User: The target is a cupin from Micrococcales.

Target sequence: MDPVDRRGRYAVEFAMHEGRGPLSVEHHFAGDSQLMAAVQTWTLGPGACEGMHAHDDPPLEELYLVMEGRARIRQDGESFELGPGDSLRSPAGTPHDLANPGEGPLRVVVIWGPPGTFDQSGFGSFRRALEARRAADA

Starting nanobody, numbered sequentially: QVQLQESGGGLVQPGGSLRLSCAASGDISSIIFLGWYRQSPGKQRELVATINSGGGTMHVYSVKGRFTISRENAKNAWYLQMNSLKPEDTGVYYCHALESPMRGSWGQGTQVTVSS

Modelled complex:
């Protein structure tokens, strides 16, 4: 088993809803990973979009991490523009979309799966540090 | 599009066992998550256990140690082995196949009743 997945090696093109396409998807280690989350890199061409939707039956959570380009995500009545390194969490049941408003490709890592499937009990010290950071910034 | 059919439900006494089956047809190679969900009377449908395309599994805390999700690749089937059943396990059990965030399929459900 090659532990390295090189960019683009296993990219697959999809037509995705009524958005402009194509959408290119790389599903990292799809047949091998036992993490309870799908980890994918999506490449959207200029003007491509995913329609407004929500995931509440069954619940599905999505994280978006922008790697290249600009993403516009409308979520729960608000609009966010994300650049490389920015991330957004879409909780289950929250209406959201995704669009590439730019003239170049948008590459985004999309991590998605059923919520509540990861045991966080072993991360107490990290969570305490993060909570302290957020309290100081309030 | 994947199509799913559950079977194996029934009436059982507390402490008993049942094995649910989910048979899939269509393009099953596209399934990323296969989950068992249940809906108890008066409640929302809730996750019980799930298995991903890489063979990883998760069972919710209330069934851990009693229920086991599994896959039989040769038969395009998934199972939920339910042991040490309790009255609170009563409900309609559904399998759900998720192919992408935008594409999922439900089975029709199978009734499980745990009653003395």
């Amino acid at each position: 088993m090659d532990p390295v997945d090189r960019r683009g090696r296993y990219a697959v093109e999809f037509a995705m809803h009524e958005g402009r396409g194509p959408l290119s998807v790389e599903h990292h280690f799809a047949g091998d990973s036992q993490l309870m989350a799908a980890v994918q890199t999506w490449t959207l061409g200029p003007g491509a979009c995913e329609g407004m939707h929500a995931h509440d039956d069954p619940p599905l959570e999505e994280l978006y991490l922008v790697m290249e380009g600009r993403a516009r995500i409308r979520q729960d009545g608000e609009s966010f523009e994300l650049g490389p390194g920015d991330s957004l969490r879409s909780p289950a049941g929250t209406p959201h979309d995704l669009a590439n408003p730019g003239e170049g490709p948008l590459r985004v890592v999309v991590i998605w799966g059923p919520p509540g499937t990861f045991d966080q009990s072993g991360f107490g010290s990290f969570r305490r540090a993060l909570e302290a950071r957020r309290a100081a910034d309030a | 599009q994947v199509q799913l059919q559950e079977s194996g439900g029934g009436l059982v006494q507390p402490g008993g066992s049942l094995r649910l089956s989910c048979a899939a047809s269509g393009d099953i190679s596209s399934i990323i998550f296969l989950g068992w969900y249940r809906q108890s009377p008066g409640k929302q449908r809730e996750l019980v256990a799930t298995i991903n395309s890489g063979g990883g599994t998760m069972h919710v805390y209330s069934v851990k140690g009693r229920f086991t999700i599994s896959r039989e690749n040769a038969k395009n089937a998934w199972y939920l082995q339910m042991n040490s059943l309790k009255p609170e396990d009563t409900g309609v059990y559904y399998c759900h196949a998720l192919e992408s965030p935008m594409r999922g399929s439900w089975g029709q459900g199978t009734q499980v009743t745990v009653s003395s």

Reply: All structures and outcomes here are computational predictions, not measurements.

User: Rank the binder replacements Glu99→Met + Ser100→Met + Pro101→Gln against the starting design.

Reply: This candidate is predicted to bind more strongly and becomes the running best. In CDR3, Ser100 only grazes target Trp112, whereas Met100 packs against target Phe14 and His27 and hydrogen-bonds through its backbone to Gln40. Gln101 trades proline's contacts with target Trp42, His55 and Trp112 for Phe14, while position 99 stays peripheral. Methionine's reach toward aromatic rings may help, though the replacements aren't tested separately.

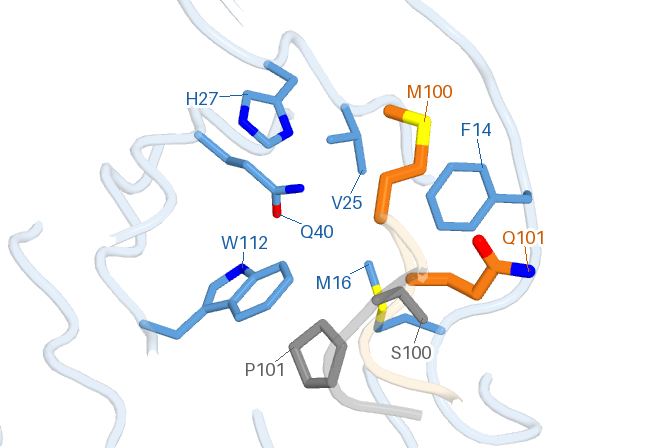
Pro101→Gln and Ser100→Met near target Phe14, His27 and Gln40, with the old binder laid onto the new pose, old side chains gray, new orange and target residues blue. These views use one predicted model apiece and draw its polar contacts as dashes; some don't hold up in repeat predictions, and the text doesn't count them.

User: Does Ile32→Leu + Leu98→Met + Arg103→Lys make the binder less effective?

Reply: No, predicted binding is about equal, so the running best stays. Position 32 in CDR1 still touches target His27 and Trp112, position 98 in CDR3 still meets Leu60 and Trp112, and Lys103 preserves the salt bridge to target Glu18. Similar chemistry apparently does similar work.

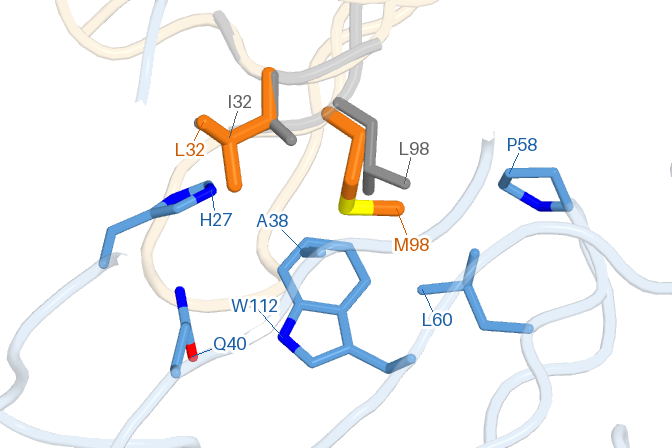
Ile32→Leu and Leu98→Met beside target His27, Leu60 and Trp112.

User: Would Gly55→Ala + Met58→Tyr + Met102→Gln be a better or worse binder to order?

Reply: Better, by prediction, and it becomes the running best. Met102 packs among target Trp42, His55, Glu62 and Trp112; Gln102 hydrogen-bonds to His17, His55 and Glu62, so an amide plausibly suits this partly polar site. In CDR2, Tyr58 gives up target Met36, keeps Thr117 and bonds to the Gly116 backbone. Position 55 still only brushes target Gln34.

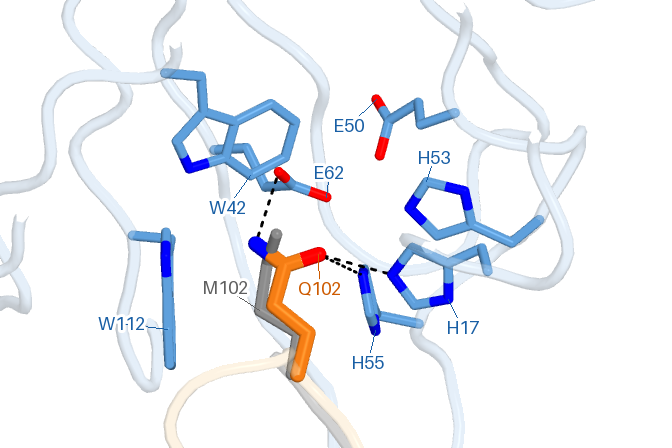
Met102→Gln among target His17, His55 and Glu62.

User: Should Ala55→Gly + Gln101→Pro + Gln102→His be avoided?

Reply: Yes, predicted binding drops. Pro101 packs against target Trp42, Leu60, Glu62 and Trp112, but His102 loses glutamine's hydrogen bonds and hardly reaches target His55. The new packing apparently doesn't compensate. Position 55 remains marginal.

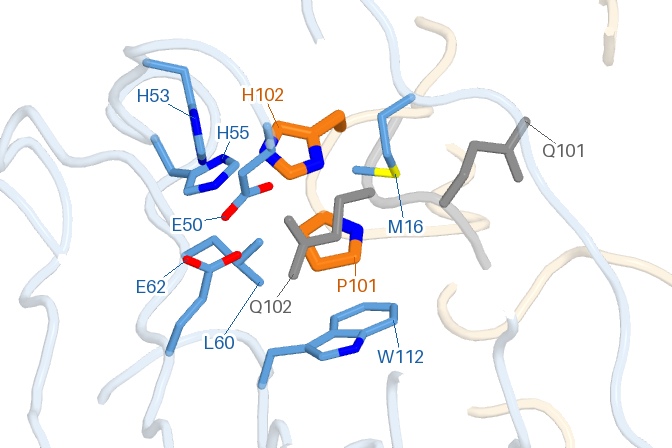
Gln102→His and Gln101→Pro near target His55, Glu62 and Trp112.

User: Is Ile32→Leu + Ser53→Asn + Leu98→Arg expected to increase affinity?

Reply: No, a decrease is expected. Leu32 adds contact with target Trp112, and position 53 in CDR2 stays peripheral. Arg98 keeps leucine's partners and bonds to the target Pro58 backbone. Contacts alone don't explain the decline, though placing a charge beside hydrophobic target Leu60 and Trp112 may be costly.

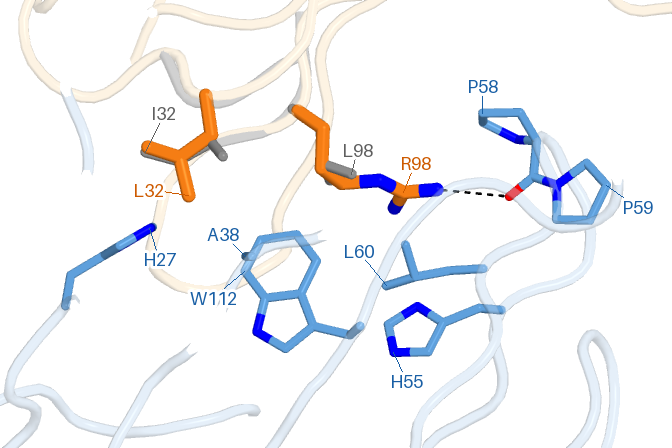
Leu98→Arg and Ile32→Leu near target His27, Pro58, Leu60 and Trp112.

User: How does Ala55→Gly + Met100→Ser + Arg103→Gly rank against the running best?

Reply: The running best is predicted to bind far more strongly. Ser100 loses target Phe14, His27 and Gln40, and Gly103 cannot form the salt bridge with Glu18. Binder Gln102 also lets go of target His55. Shortening these side chains probably removes much of CDR3's grip.

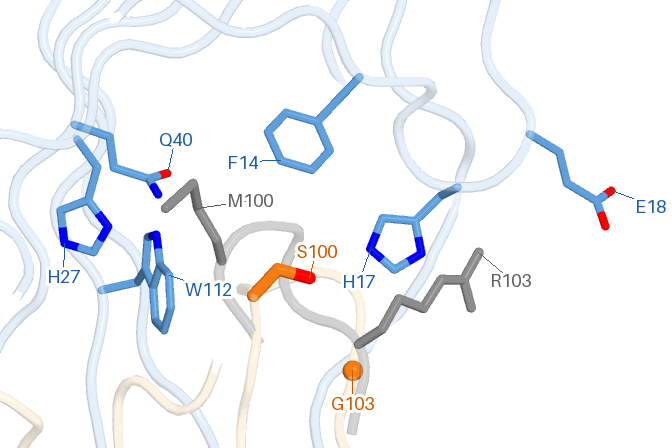
Met100→Ser and Arg103→Gly near target Phe14, Glu18 and His27.

User: Does Met100→Ser + Gln101→Pro + Gln102→Gly make the binder less effective?

Reply: Yes, in the predictions. Ser100 again loses methionine's packing, and Gly102 keeps only a backbone bond to target His17. Pro101 leaves target Phe14 for Met16, His55, Glu62 and Trp112, which apparently cannot make up for its shortened neighbours.

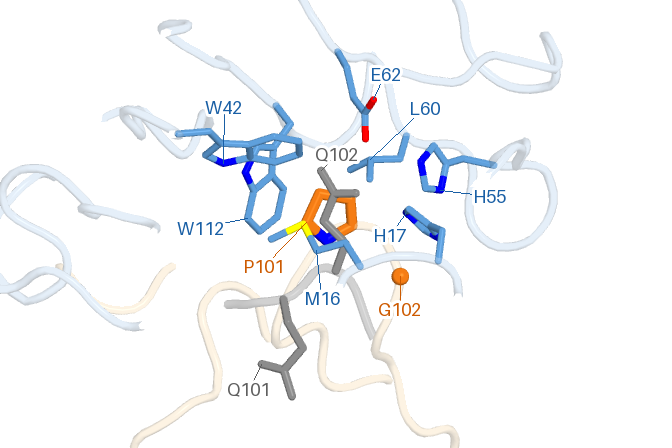
Gln101→Pro and Gln102→Gly near target His17, His55 and Glu62, with the old binder laid onto the new pose.

User: If I order Phe33→Tyr + Asn52→Lys + Tyr58→Arg, should I expect better or worse binding?

Reply: Expect much worse. In CDR1, Tyr33 keeps most of phenylalanine's packing and adds bonds to the target backbone. In CDR2, Lys52 retains asparagine's bonds to the target Ser33 and Leu35 backbone but loses its packing on Gln34 and Met36. Arg58 finds no stable partner. Long, charged side chains may fit this patch poorly.

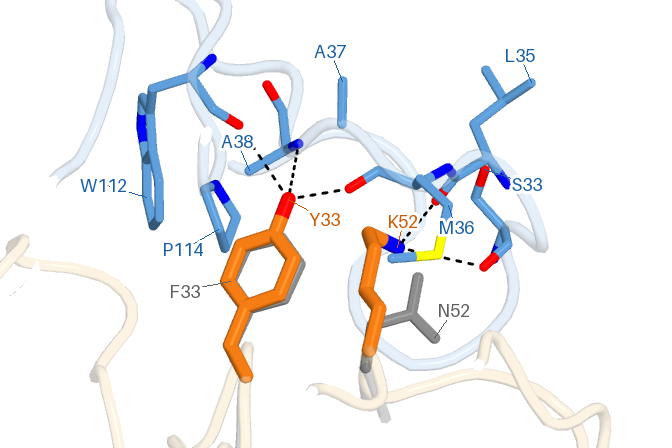
Phe33→Tyr and Asn52→Lys beside target Ser33, Leu35, Met36 and Trp112.

User: Should Ile32→Thr + Tyr58→Leu + Gln101→Asp be avoided?

Reply: Not necessarily; it is predicted to be neutral, and the running best stands. Thr32 keeps target His27 and adds Trp112, while Asp101 keeps Phe14 and adds Met16. Leu58 trades target Gly116 and Thr117 for Met36, suggesting that tyrosine's hydrogen bond is dispensable in this combination.

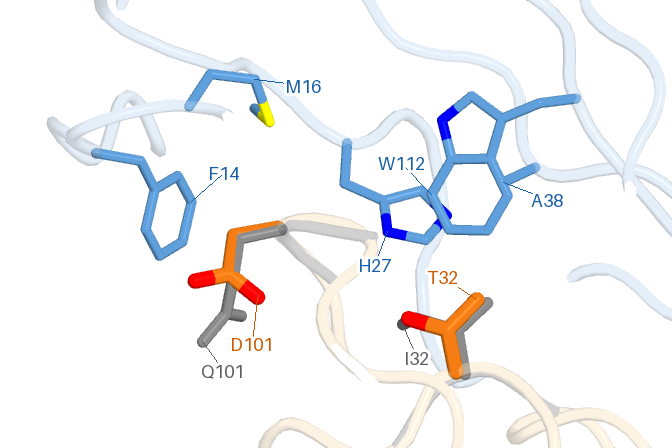
Gln101→Asp and Ile32→Thr near target Phe14, Met16 and His27.

User: Is Asn52→Gln + Thr57→Ser + Leu98→Asn expected to raise affinity?

Reply: No, a large decrease is expected, and no reliable pose emerges, so the new contacts are unknown. Thr57 only skims target Met36 in the running best. Likelier causes are lengthening Asn52, which bonds to the target backbone, or putting a polar group against target Leu60 and Trp112.

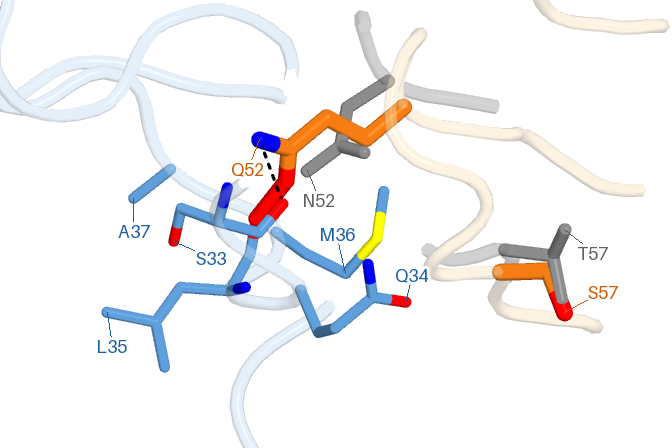
Asn52→Gln and Thr57→Ser with target Ser33, Leu35 and Met36.

User: Which binds more strongly, Met100→Val + Gln102→Tyr + Arg103→Leu or the running best?

Reply: The running best, by a wide predicted margin. Short, branched Val100 scarcely reaches target Phe14 and His27, and uncharged Leu103 loses Glu18. Tyr102 packs extensively and still bonds to target Glu62, but not to His17 or His55. Filling that site evidently doesn't offset the losses.

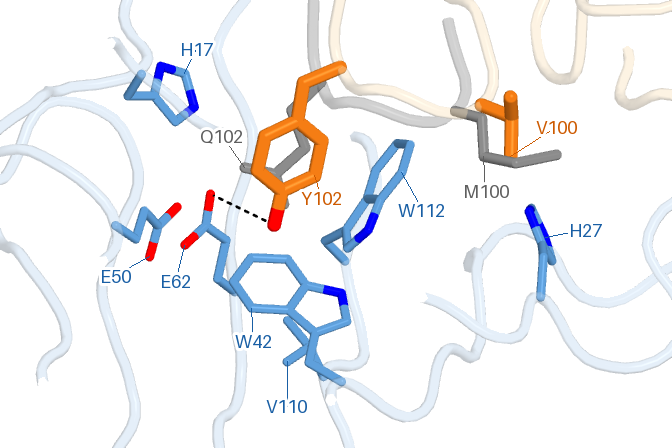
Gln102→Tyr and Met100→Val near target His27, Trp42 and Glu62.

User: Does Asn52→Leu + Ser53→Met + Arg103→Asn weaken the binder?

Reply: Yes, predicted binding falls sharply, and the binder cannot be placed with confidence. Leucine lacks the amide that Asn52 offers the target backbone, and Asn103 has no charge for target Glu18. Either could matter, as could the added bulk at position 53.

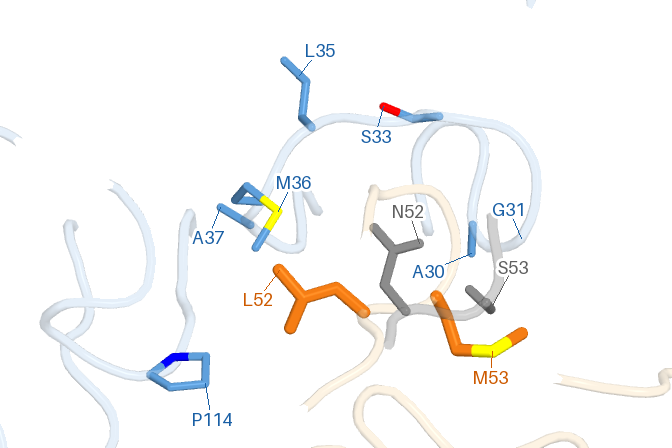
Asn52→Leu and Ser53→Met with target Gly31, Ser33 and Leu35.

User: Is Tyr58→Met + Met100→Ser + Gln102→Met a better or worse one to order?

Reply: Worse, as modelled. Met58 keeps target Thr117 but loses the Gly116 bond. Ser100 hydrogen-bonds to target His27 and Gln40 without packing on Phe14, while Met102 fills glutamine's site without its hydrogen bonds. This suggests that position 100 prefers packing and position 102 polar bonding.

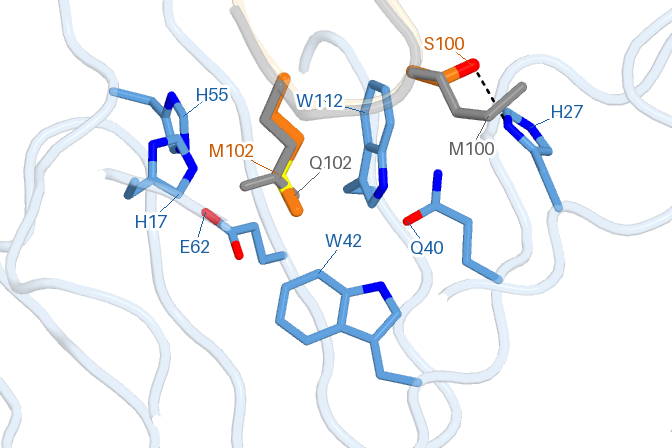
Gln102→Met and Met100→Ser near target His17, His27, Gln40 and Glu62.

User: Should I avoid Asn52→Tyr + Gly56→Glu + Tyr58→Leu?

Reply: Yes, predicted binding drops steeply, with no dependable pose. Leu58 is tolerated in an earlier candidate, so suspicion falls on the larger side chains at 52 and 56, which may crowd target Gln34 and Met36.

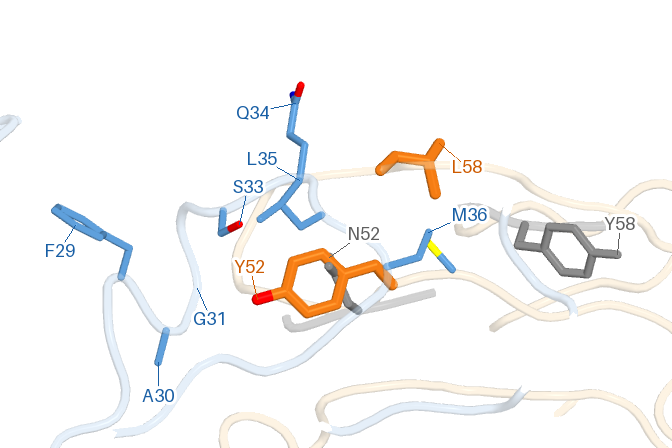
Asn52→Tyr and Tyr58→Leu with target Ser33, Gln34 and Met36.

User: Is Phe33→Leu + Asn52→Ile + Leu98→Ile expected to increase affinity?

Reply: No, a large decrease is expected, and the pose shifts. Phe33 lies against target Met36, Ala37, Trp112, Gly113 and Pro114, whereas Leu33 only brushes the last two. Ile52 packs on target Met36 and Ala37 but loses the backbone bonds. Ile98 keeps its partners, so the missing ring and amide are likelier causes.

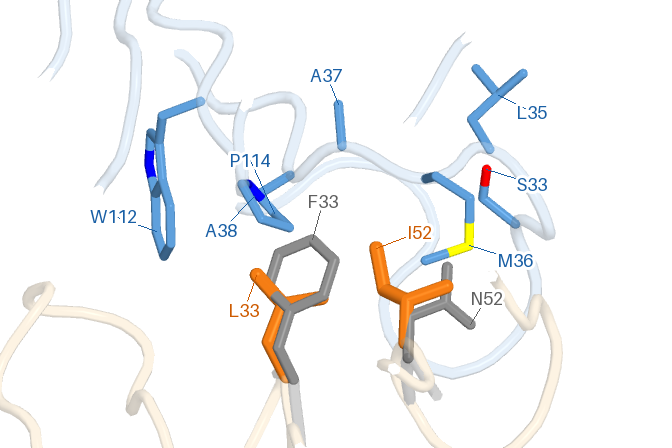
Asn52→Ile and Phe33→Leu near target Met36, Ala37 and Pro114.

User: Rank Thr50→Leu + Gly54→Phe + Met100→Thr against the running best.

Reply: The candidate is predicted to be far weaker. In CDR2, Leu50 adds target Pro114, and Phe54 gains packing but loses glycine's backbone bond to target Gln34. Thr100 keeps target Phe14 and Gln40 but misses His27. Binder Phe33 also loses target Trp112, so extra bulk may disturb the fit.

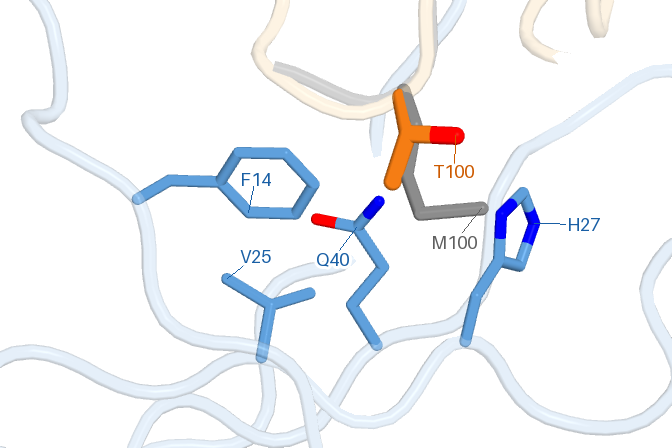
Met100→Thr near target Phe14, His27 and Gln40.

User: Does Gly54→Ser + Gly56→Glu + Arg103→Lys make the binder less effective?

Reply: Yes, much less, by prediction. Ser54 bonds to the target Ser33 backbone and Glu56 to Gln34, but Gly54's bond to Gln34 disappears, as does binder Asn52's bond to Ser33. Lys103 hardly reaches target Glu18 this time. The glycines may be what lets CDR2 sit closely.

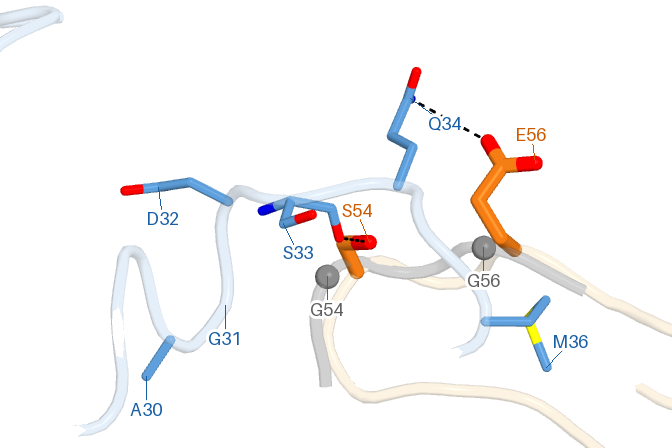
Gly54→Ser and Gly56→Glu beside target Asp32, Ser33 and Gln34.

User: Which design is best overall, and what does this target want?

Reply: The best carries Gly55→Ala + Met58→Tyr + Glu99→Met + Ser100→Met + Pro101→Gln + Met102→Gln. It is predicted to bind far better than the start, with moderate confidence in the interface.

Final sequence: QVQLQESGGGLVQPGGSLRLSCAASGDISSIIFLGWYRQSPGKQRELVATINSGAGTYHVYSVKGRFTISRENAKNAWYLQMNSLKPEDTGVYYCHALMMQQRGSWGQGTQVTVSS

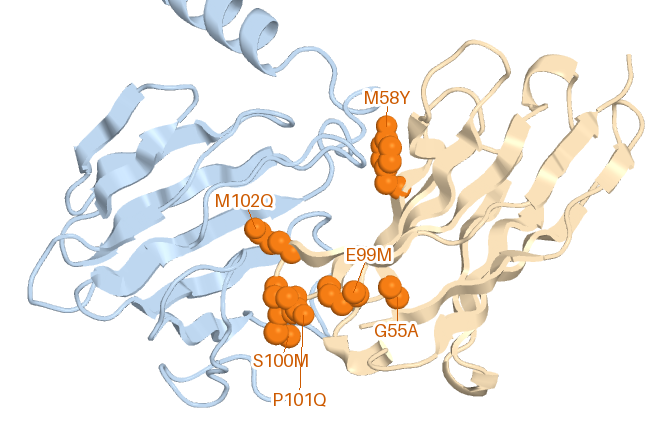
The whole final complex, target pale blue and binder pale orange, with side chains that differ from the start as orange spheres.

In CDR3, the predictions favor a hydrophobic residue at 98 against target Leu60 and Trp112, a long methionine at 100 against Phe14 and His27, glutamine at 102 bonding to His17, His55 and Glu62, and a positive charge at 103 for Glu18.

Elsewhere they favor aromatic Phe33 against target Met36 and Trp112, Asn52 bonding to the target backbone, and glycines at 54 and 56. Binder framework residues Tyr37, Arg45 and Trp106, never varied, hold target Asp57 and Pro58. Binder positions 32, 58 and 101 allow some variety.

The predictions argue against replacing Asn52, enlarging those glycines, shortening Met100 or removing the charge at 103. Since replacements always come in groups, each single-position preference remains an inference.